Target, a Holliday junction resolvase from the TACK group of archaea: MNRQYARGRAYEYKALIKLREEGWLAQRSAASHSPIDIFAGKGAQTVLIQIKSGKARVKEADRQVLREWAQAFNAKAEIWHFQKRKAISVELVFP

Starting binder, a nanobody (VHH): EVQLVESGGGLVQTGGSLRLSCTASGSISSFLGMGWYRQVPGTQYELVAGILRSGSTHYEDSVKGRFTISRDNAKNTLYLQMNSLKPEDTGMYYCAGKLRGETPLSWGQGTQVTVSS

Backbone model:
Amino acid sequence: MNRQYARGRAYEYKALIKLREEGWLAQRSAASHSPIDIFAGKGAQTVLIQIKSGKARVKEADRQVLREWAQAFNAKAEIWHFQKRKAISVELVFP
Amino acid sequence: EVQLVESGGGLVQTGGSLRLSCTASGSISSFLGMGWYRQVPGTQYELVAGILRSGSTHYEDSVKGRFTISRDNAKNTLYLQMNSLKPEDTGMYYCAGKLRGETPLSWGQGTQVTVSS
């Protein structure tokens, strides 16, 4: 059984904790159909985050959606890559 | 510069409803995206709901199923229908939008929403 869904939920929780410790007001994005997992705000800054677990590659179509939303809201878009027993890898998608 | 003006805020009891309006001085179809942000004073802004020119929408998880963002291009107005309101929804609500190019977001002045127990 692929446990990626349960692991993905745990990684979103870890990301929310890290963001809040750094002073962001971070919330999960609601939608099974959105590539954006977290919206976070700090002052007038906004960051949009997609959480990826395991070795799965992020599709270019998902990157384009992240860029479109980030451009439309003057936000930064990032992909946070979680792998078992490894440090978080953060990829900048926009600007 | 396009001006955005919010209205429809107020005091409402838990479980109540409000509809916020945001009227633009220019065509809202020119925005790449528009949205509603909220803030408790002294805290950060959070995007509560957003809509792209394409019609694609985003909602914060805590408001999904209770809030609906929509727009009426003929009236140059963005709406936020807020149902089943909770005290946690209390805050200053701002309409904001991004015009094509590198200009900053256009922001309205805000409208206060207060949800009492």

The site on the target combines a helix carrying E68, W69, Q71, A72 and F73 with strand residues such as L25, Q27, R28 and F39 and the neighbouring loops. At the start, the binder's CDR2 lies against the target's W69 and the loop around S29, while CDR1 and CDR3 meet the end of the helix. Binder framework residues, including Q44, L47 and D61, cover the strands and adjoining turns.

All structures and outcomes here are computed predictions, and none comes from an experiment. Residues are numbered sequentially along each chain, without an antibody numbering scheme. Every substitution is in the binder, and each variant is built on and compared with the incumbent, the best design so far.

## Positions 33 and 58

What does G33V+H58L do to the starting design? It is predicted to bind far more weakly, and the model cannot place it reliably. In the starting design, binder G33 grazes the target's A72 and F73, while H58 hydrogen-bonds to the target's S29 and rests against F39 and W69. Valine may crowd the helix, and leucine cannot make that hydrogen bond, but this variant does not separate the two effects.

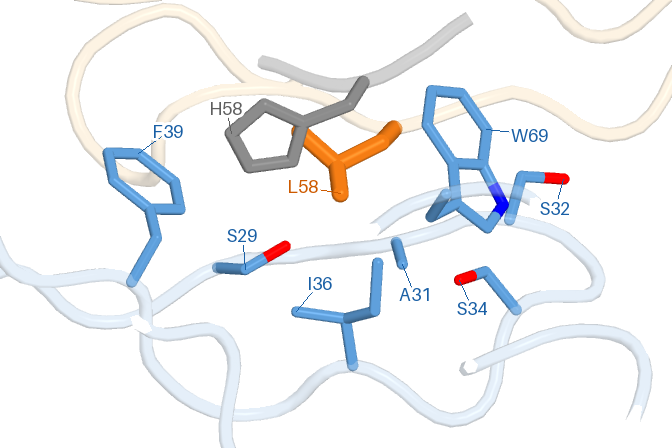
H58L is shown near target S29, F39 and W69, with the old side chain gray, the new one orange and target residues blue, as in every close-up. Only one of the repeated predictions is pictured each time, with dashes for its possible hydrogen bonds; the text counts only contacts that most of the models share.

## Tyrosine at 57

How does T57Y fare? Predicted binding is stronger, and this variant becomes the incumbent. Threonine only brushes the target's W69, whereas the larger tyrosine also comes within reach of target A30, A31 and S32. Elsewhere, binder S62 gains hydrogen bonds to the target's Q27, while L32 loses contact with target Q71 and D61 with target A30. The tyrosine's own contacts are light, so the benefit may come from a small shift of the whole interface.

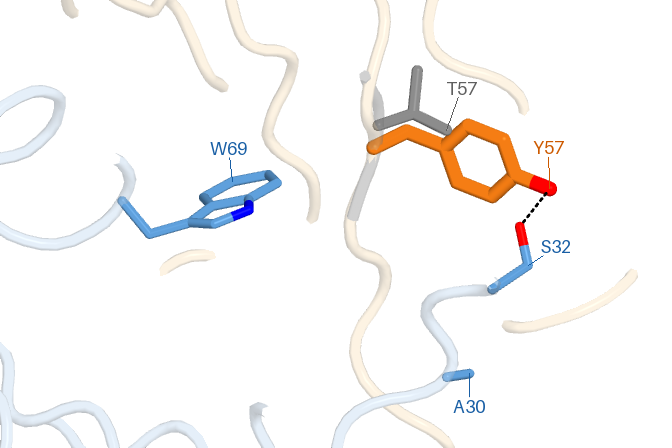
T57Y is shown with target A30, S32 and W69.

## Positions 33, 57 and 103

What follows from G33I+Y57D+T103L? The result is a large predicted loss, with no dependable model of the complex. Isoleucine adds bulk beside the target's A72 and F73, aspartate puts a charge near its W69, and leucine replaces a threonine whose backbone hydrogen-bonds to its N74. Both variants with a branched side chain at binder position 33 have fared badly, which hints at limited room, though neither isolates that substitution.

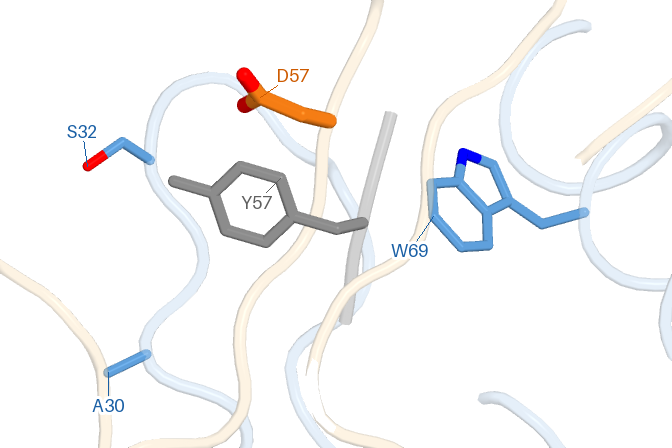
Y57D is shown with target A30, S32 and W69.

## Positions 57 and 58

And Y57Q+H58L? The pair is predicted to strengthen binding and is carried forward. Binder L58 gives up histidine's hydrogen bond to the target's S29 and nestles among target I36, F39 and W69, a nonpolar cluster that should suit leucine. Q57 keeps only a faint contact with target W69. Binder Q44 and E60 pick up contacts with target G41 and F39 respectively, and S62 loses its bonds to target Q27. Since leucine is accommodated here, G33V becomes the likelier cause of the first variant's predicted loss.

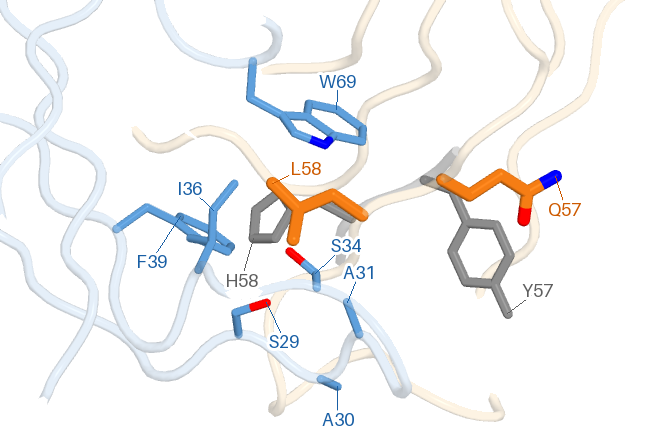
H58L and Y57Q are shown with target S29, I36, F39 and W69.

## Arginine at 58

What happens with L58R? It is predicted to weaken binding severely, and no convincing bound arrangement emerges. The incumbent's leucine sits among the target's I36, F39 and W69. Arginine is longer and charged, and burying it there would probably cost both a close fit and its favorable interactions with water.

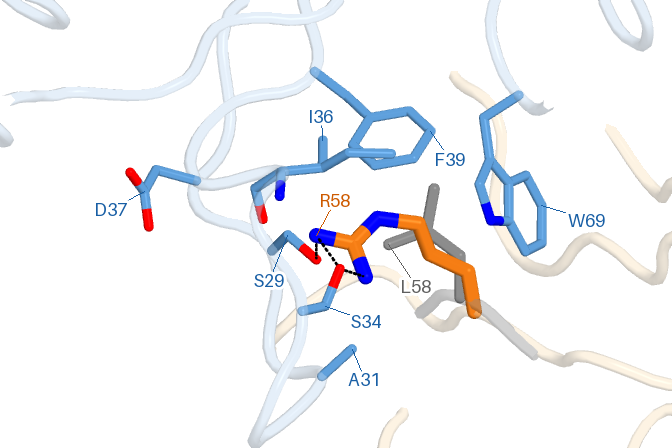
L58R is shown with target I36, D37, F39 and W69.

## Positions 52, 57 and 58

Where does L52V+Q57Y+L58V lead? The predicted effect is strongly negative. Binder V52 still touches the target's E68 and W69, and Y57 forms a backbone hydrogen bond with target S32. V58 keeps target F39 and W69 but exchanges I36 for A31. Farther away, binder Q44 loses its hold on target G41, K42 and G43, although K98 gains a hydrogen bond to target N74. The shorter valines may seat the binder differently, but no single substitution can be blamed.

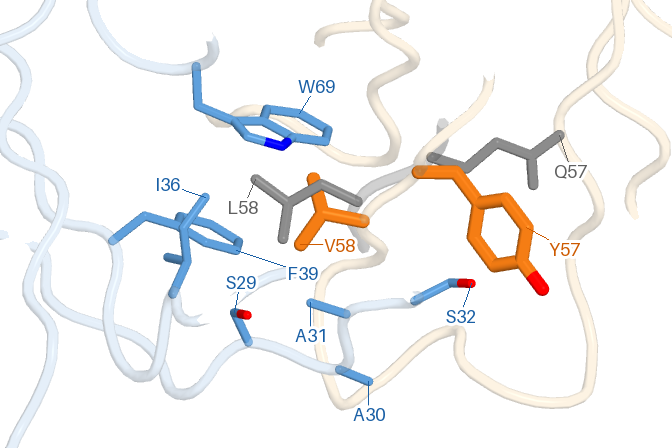
L58V and Q57Y are shown with target A31, S32, I36, F39 and W69.

## Asparagine at 98

Does K98N make a difference? Predicted binding is about the same, so the incumbent stays. Like lysine, asparagine lies against the target's A72, and it adds a hydrogen bond to the backbone of target Q71. Binder L32 also regains contact with that Q71, but T103 loses its backbone bond to target N74. These changes may cancel, and the positive charge appears dispensable.

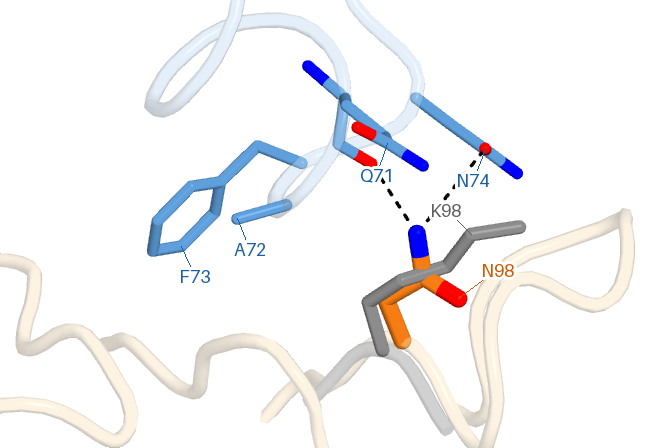
K98N is shown with target Q71, A72, F73 and N74.

## Serine at 52

What is the effect of L52S? Predicted binding is far weaker, and the binder's placement becomes uncertain. Binder L52 lies against E68 and W69 on the target helix. Serine is too small and polar to cover the tryptophan ring in the same way, so this lone substitution suggests that the leucine's nonpolar surface matters greatly.

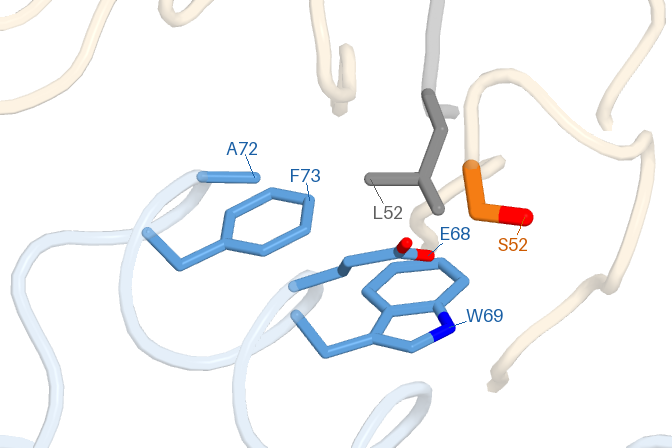
L52S is shown with target E68, W69, A72 and F73.

## Positions 33, 50 and 52

How about G33A+G50P+L52S? This variant is predicted to bind much more weakly, and the model settles on no trustworthy complex. In the incumbent, both glycines lie near the target's F73, and G50 also skims its W69. Alanine and proline add bulk, and proline restricts the backbone. However, L52S alone already gives such an outcome, so little can be learned about either glycine.

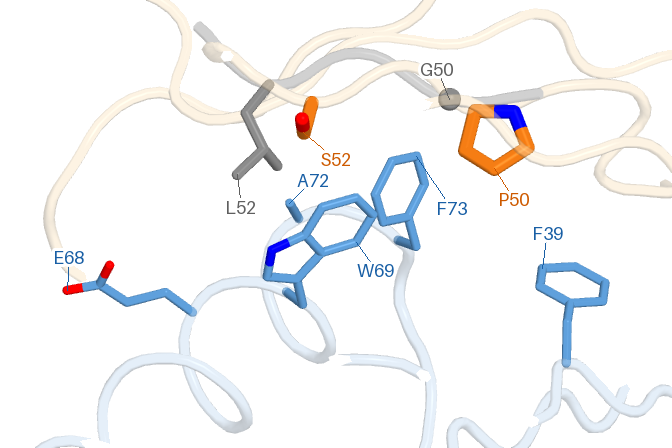
L52S and G50P are shown with target F39, E68, W69 and F73.

## Histidine at 58

What if L58H restores the original residue? The predicted loss is large. Histidine touches the target's S29, I36, F39 and W69, but its earlier hydrogen bond to S29 does not return. Binder Q44 and E60 lose their contacts with target G41 and F39, while K98 gains a hydrogen bond to target N74. This single substitution isolates the value of leucine, probably because a polar ring without a partner suits the nonpolar cluster poorly.

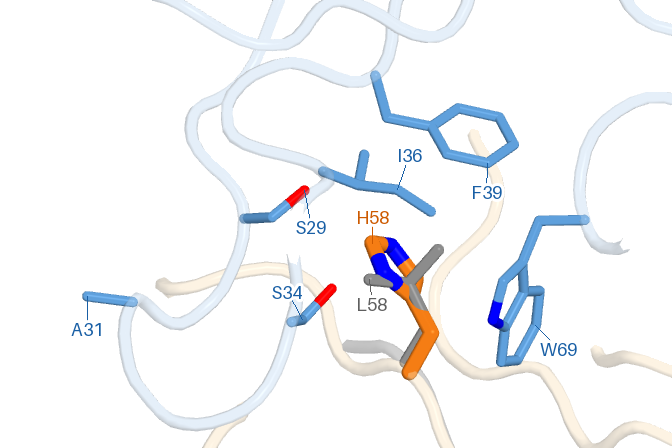
L58H is shown with target S29, I36, F39 and W69.

## Positions 32, 98 and 104

What comes of L32Y+K98T+P104S? It brings a predicted gain and becomes the new incumbent. Where leucine touched only the target's A72, binder Y32 also lies against target Q71 and hydrogen-bonds to it. T98 keeps lysine's contact with target A72 and bonds to that residue's backbone through both its own backbone and its side chain. S104, like proline, hardly engages target N74.

Elsewhere, binder Y37 gains a hydrogen bond to target T46, and L105 loses contact with target N74. A closer grip on the end of the helix is a plausible explanation, but the credit belongs to the substitutions as a group.

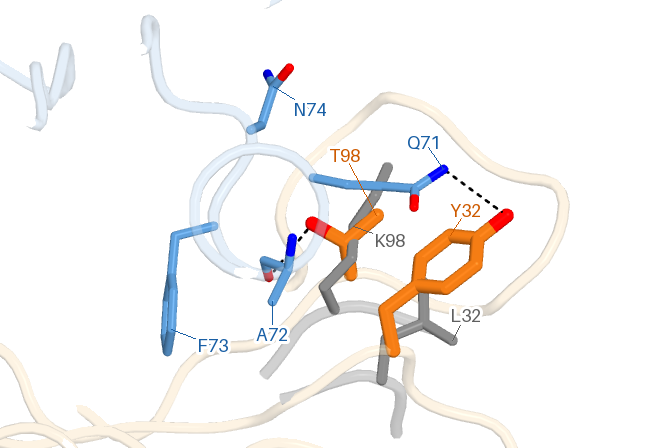
K98T and L32Y are shown with target Q71, A72, F73 and N74.

## Positions 32, 52 and 59

How does Y32W+L52T+Y59N compare? Predicted binding is weaker. Binder W32 stays against the target's Q71 and A72 but lacks tyrosine's hydrogen bond, and N59 preserves the backbone bond to target A30. T52 keeps its contacts with target E68 and W69 and adds a hydrogen bond to E68. Binder S54 and S56 also form new bonds, to target E68 and W69 respectively. These polar contacts may not repay the loss of leucine's bulk, although the other two substitutions could contribute.

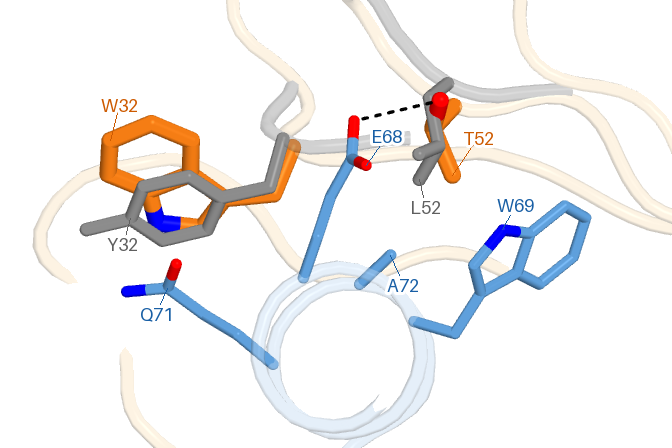
L52T and Y32W are shown with target E68, W69, Q71 and A72.

## Positions 50, 51 and 98

What does G50S+I51R+T98N yield? The predicted effect is sharply negative, with no reliable binding geometry. In the incumbent, binder G50 and I51 make only glancing contact with the target's W69, while T98 bonds to the backbone of its A72. Asparagine at 98 was tolerated in an earlier background, which casts some suspicion on the other two substitutions. Serine may crowd the interface, or arginine may disturb the nanobody's fold at the base of CDR2.

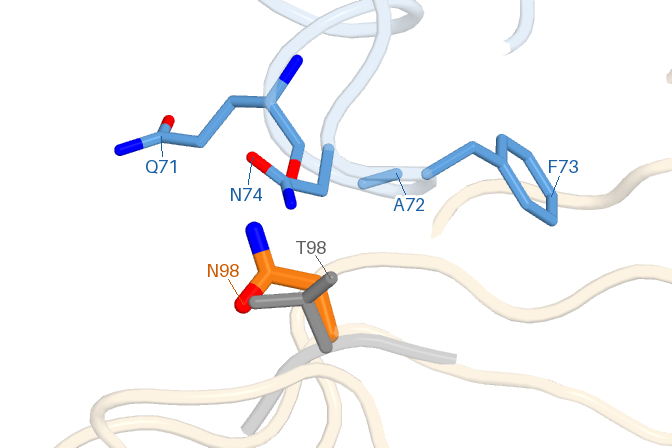
T98N is shown with target Q71, A72, F73 and N74, with the variant laid onto the earlier design's pose.

## Histidine at 32

What does Y32H change? The predicted effect is essentially neutral, and tyrosine is retained. Histidine reproduces both the hydrogen bond to the target's Q71 and the contacts with its Q71 and A72. Binder T98 adds a bond to the backbone of target Q71, without evident benefit. A smaller ring seems able to do the same job.

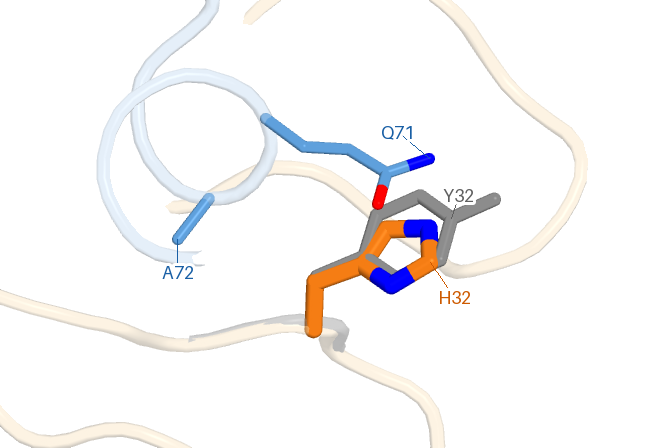
Y32H is shown with target Q71 and A72.

## Phenylalanine at 32

And Y32F, which removes the hydroxyl? Predicted binding is virtually unchanged, and the incumbent stands. Phenylalanine still rests on the target's Q71 and A72 but cannot form the hydrogen bond to Q71. That bond therefore appears to add little, and the feature shared by tyrosine, histidine and phenylalanine is a flat ring against the helix.

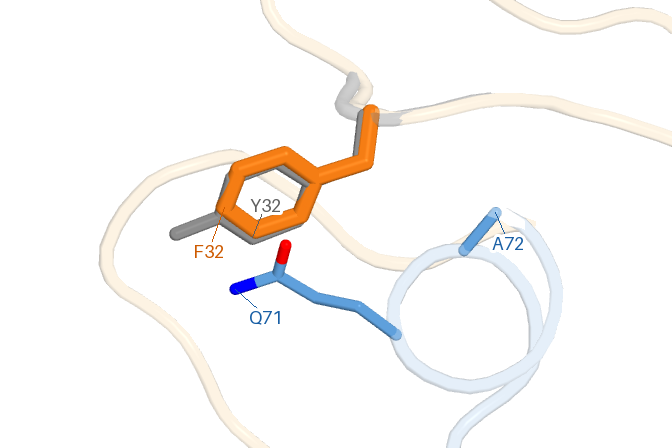
Y32F is shown with target Q71 and A72.

## Glycine at 105

What is the result of L105G? It is predicted to weaken binding greatly, leaving the model unsure where the binder sits. Binder L105, in CDR3, leans on the target's F73. Glycine removes that nonpolar contact and makes the backbone more flexible, and either change could unsettle the loop.

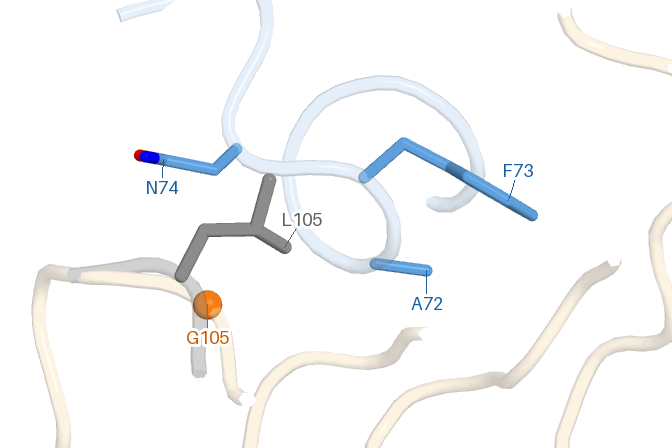
L105G is shown with target A72, F73 and N74.

## Lysine at 52

How does L52K turn out? It gives a steep predicted loss and no credible docked structure. Lysine could in principle pair with the target's E68, but it replaces a compact, branched side chain beside target W69 with a flexible, charged one. Together with L52S, this suggests that covering the tryptophan matters more than offering the glutamate a polar partner.

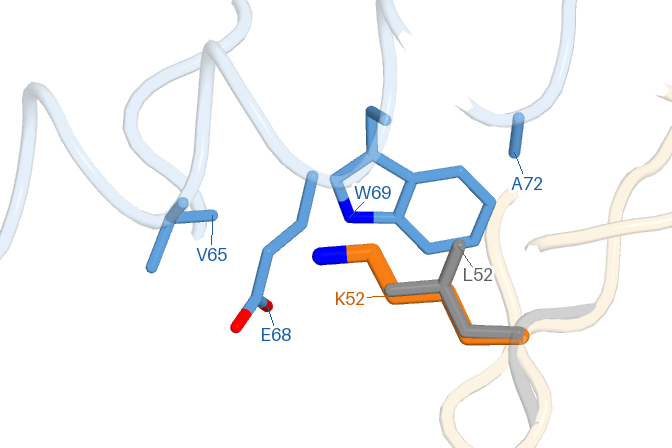
L52K is shown with target V65, E68, W69 and A72, with the variant laid onto the earlier design's pose.

## Positions 32 and 58

What about Y32V+L58N? This variant is predicted to bind far more weakly. Binder V32 touches the target's A72 but no longer reaches Q71. N58 hydrogen-bonds to target S29 and S34 and keeps F39 and W69, yet loses I36. The bond from binder Y37 to target T46 disappears, as does the backbone-to-backbone bond from T98 to target A72. The substitutions are not separated, but the outcome fits the view that polar bonds at 58 are a poor exchange for leucine's nonpolar fit.

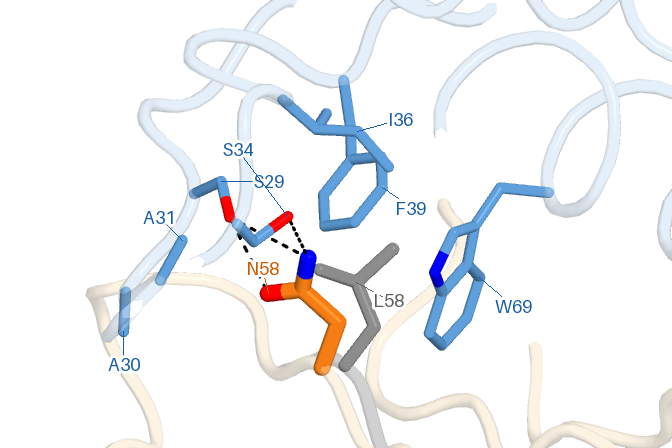
L58N is shown with target S29, S34, I36, F39 and W69.

## What the predictions favor

The best design is the incumbent established by L32Y+K98T+P104S. It differs from the start by L32Y+T57Q+H58L+K98T+P104S and is predicted to bind far more tightly, with a confidently modelled interface.

Its sequence is: EVQLVESGGGLVQTGGSLRLSCTASGSISSFYGMGWYRQVPGTQYELVAGILRSGSQLYEDSVKGRFTISRDNAKNTLYLQMNSLKPEDTGMYYCAGTLRGETSLSWGQGTQVTVSS

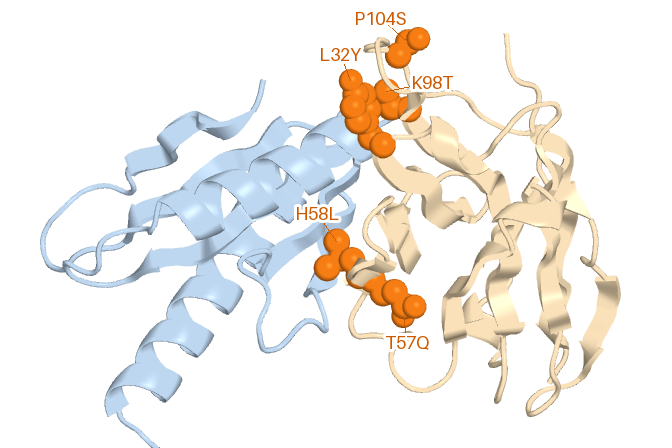
The whole final complex is shown with the target pale blue, the binder pale orange and the side chains that differ from the start as orange spheres.

The predictions favor leucine at three binder positions: 58 among the target's I36, F39 and W69, 52 against its E68 and W69, and 105 against its F73. Single substitutions support each. At binder position 32, tyrosine, histidine and phenylalanine serve about equally over target Q71 and A72. Threonine at 98 fits the backbone of target A72, though its own contribution is not isolated, and position 57 makes little contact in the best design.

Around this core, the modelled interface uses binder Y37 and L47 against target F73, Q44 and E46 against target L25, and backbone bonds from Y59 and D61 to target A30 and R28. The favored design keeps these, along with the glycines at 33 and 50, which are only ever replaced in combination with other substitutions. Above all, the predictions argue against shortening the three leucines or exchanging them for polar or charged side chains, even when the exchange offers new hydrogen bonds.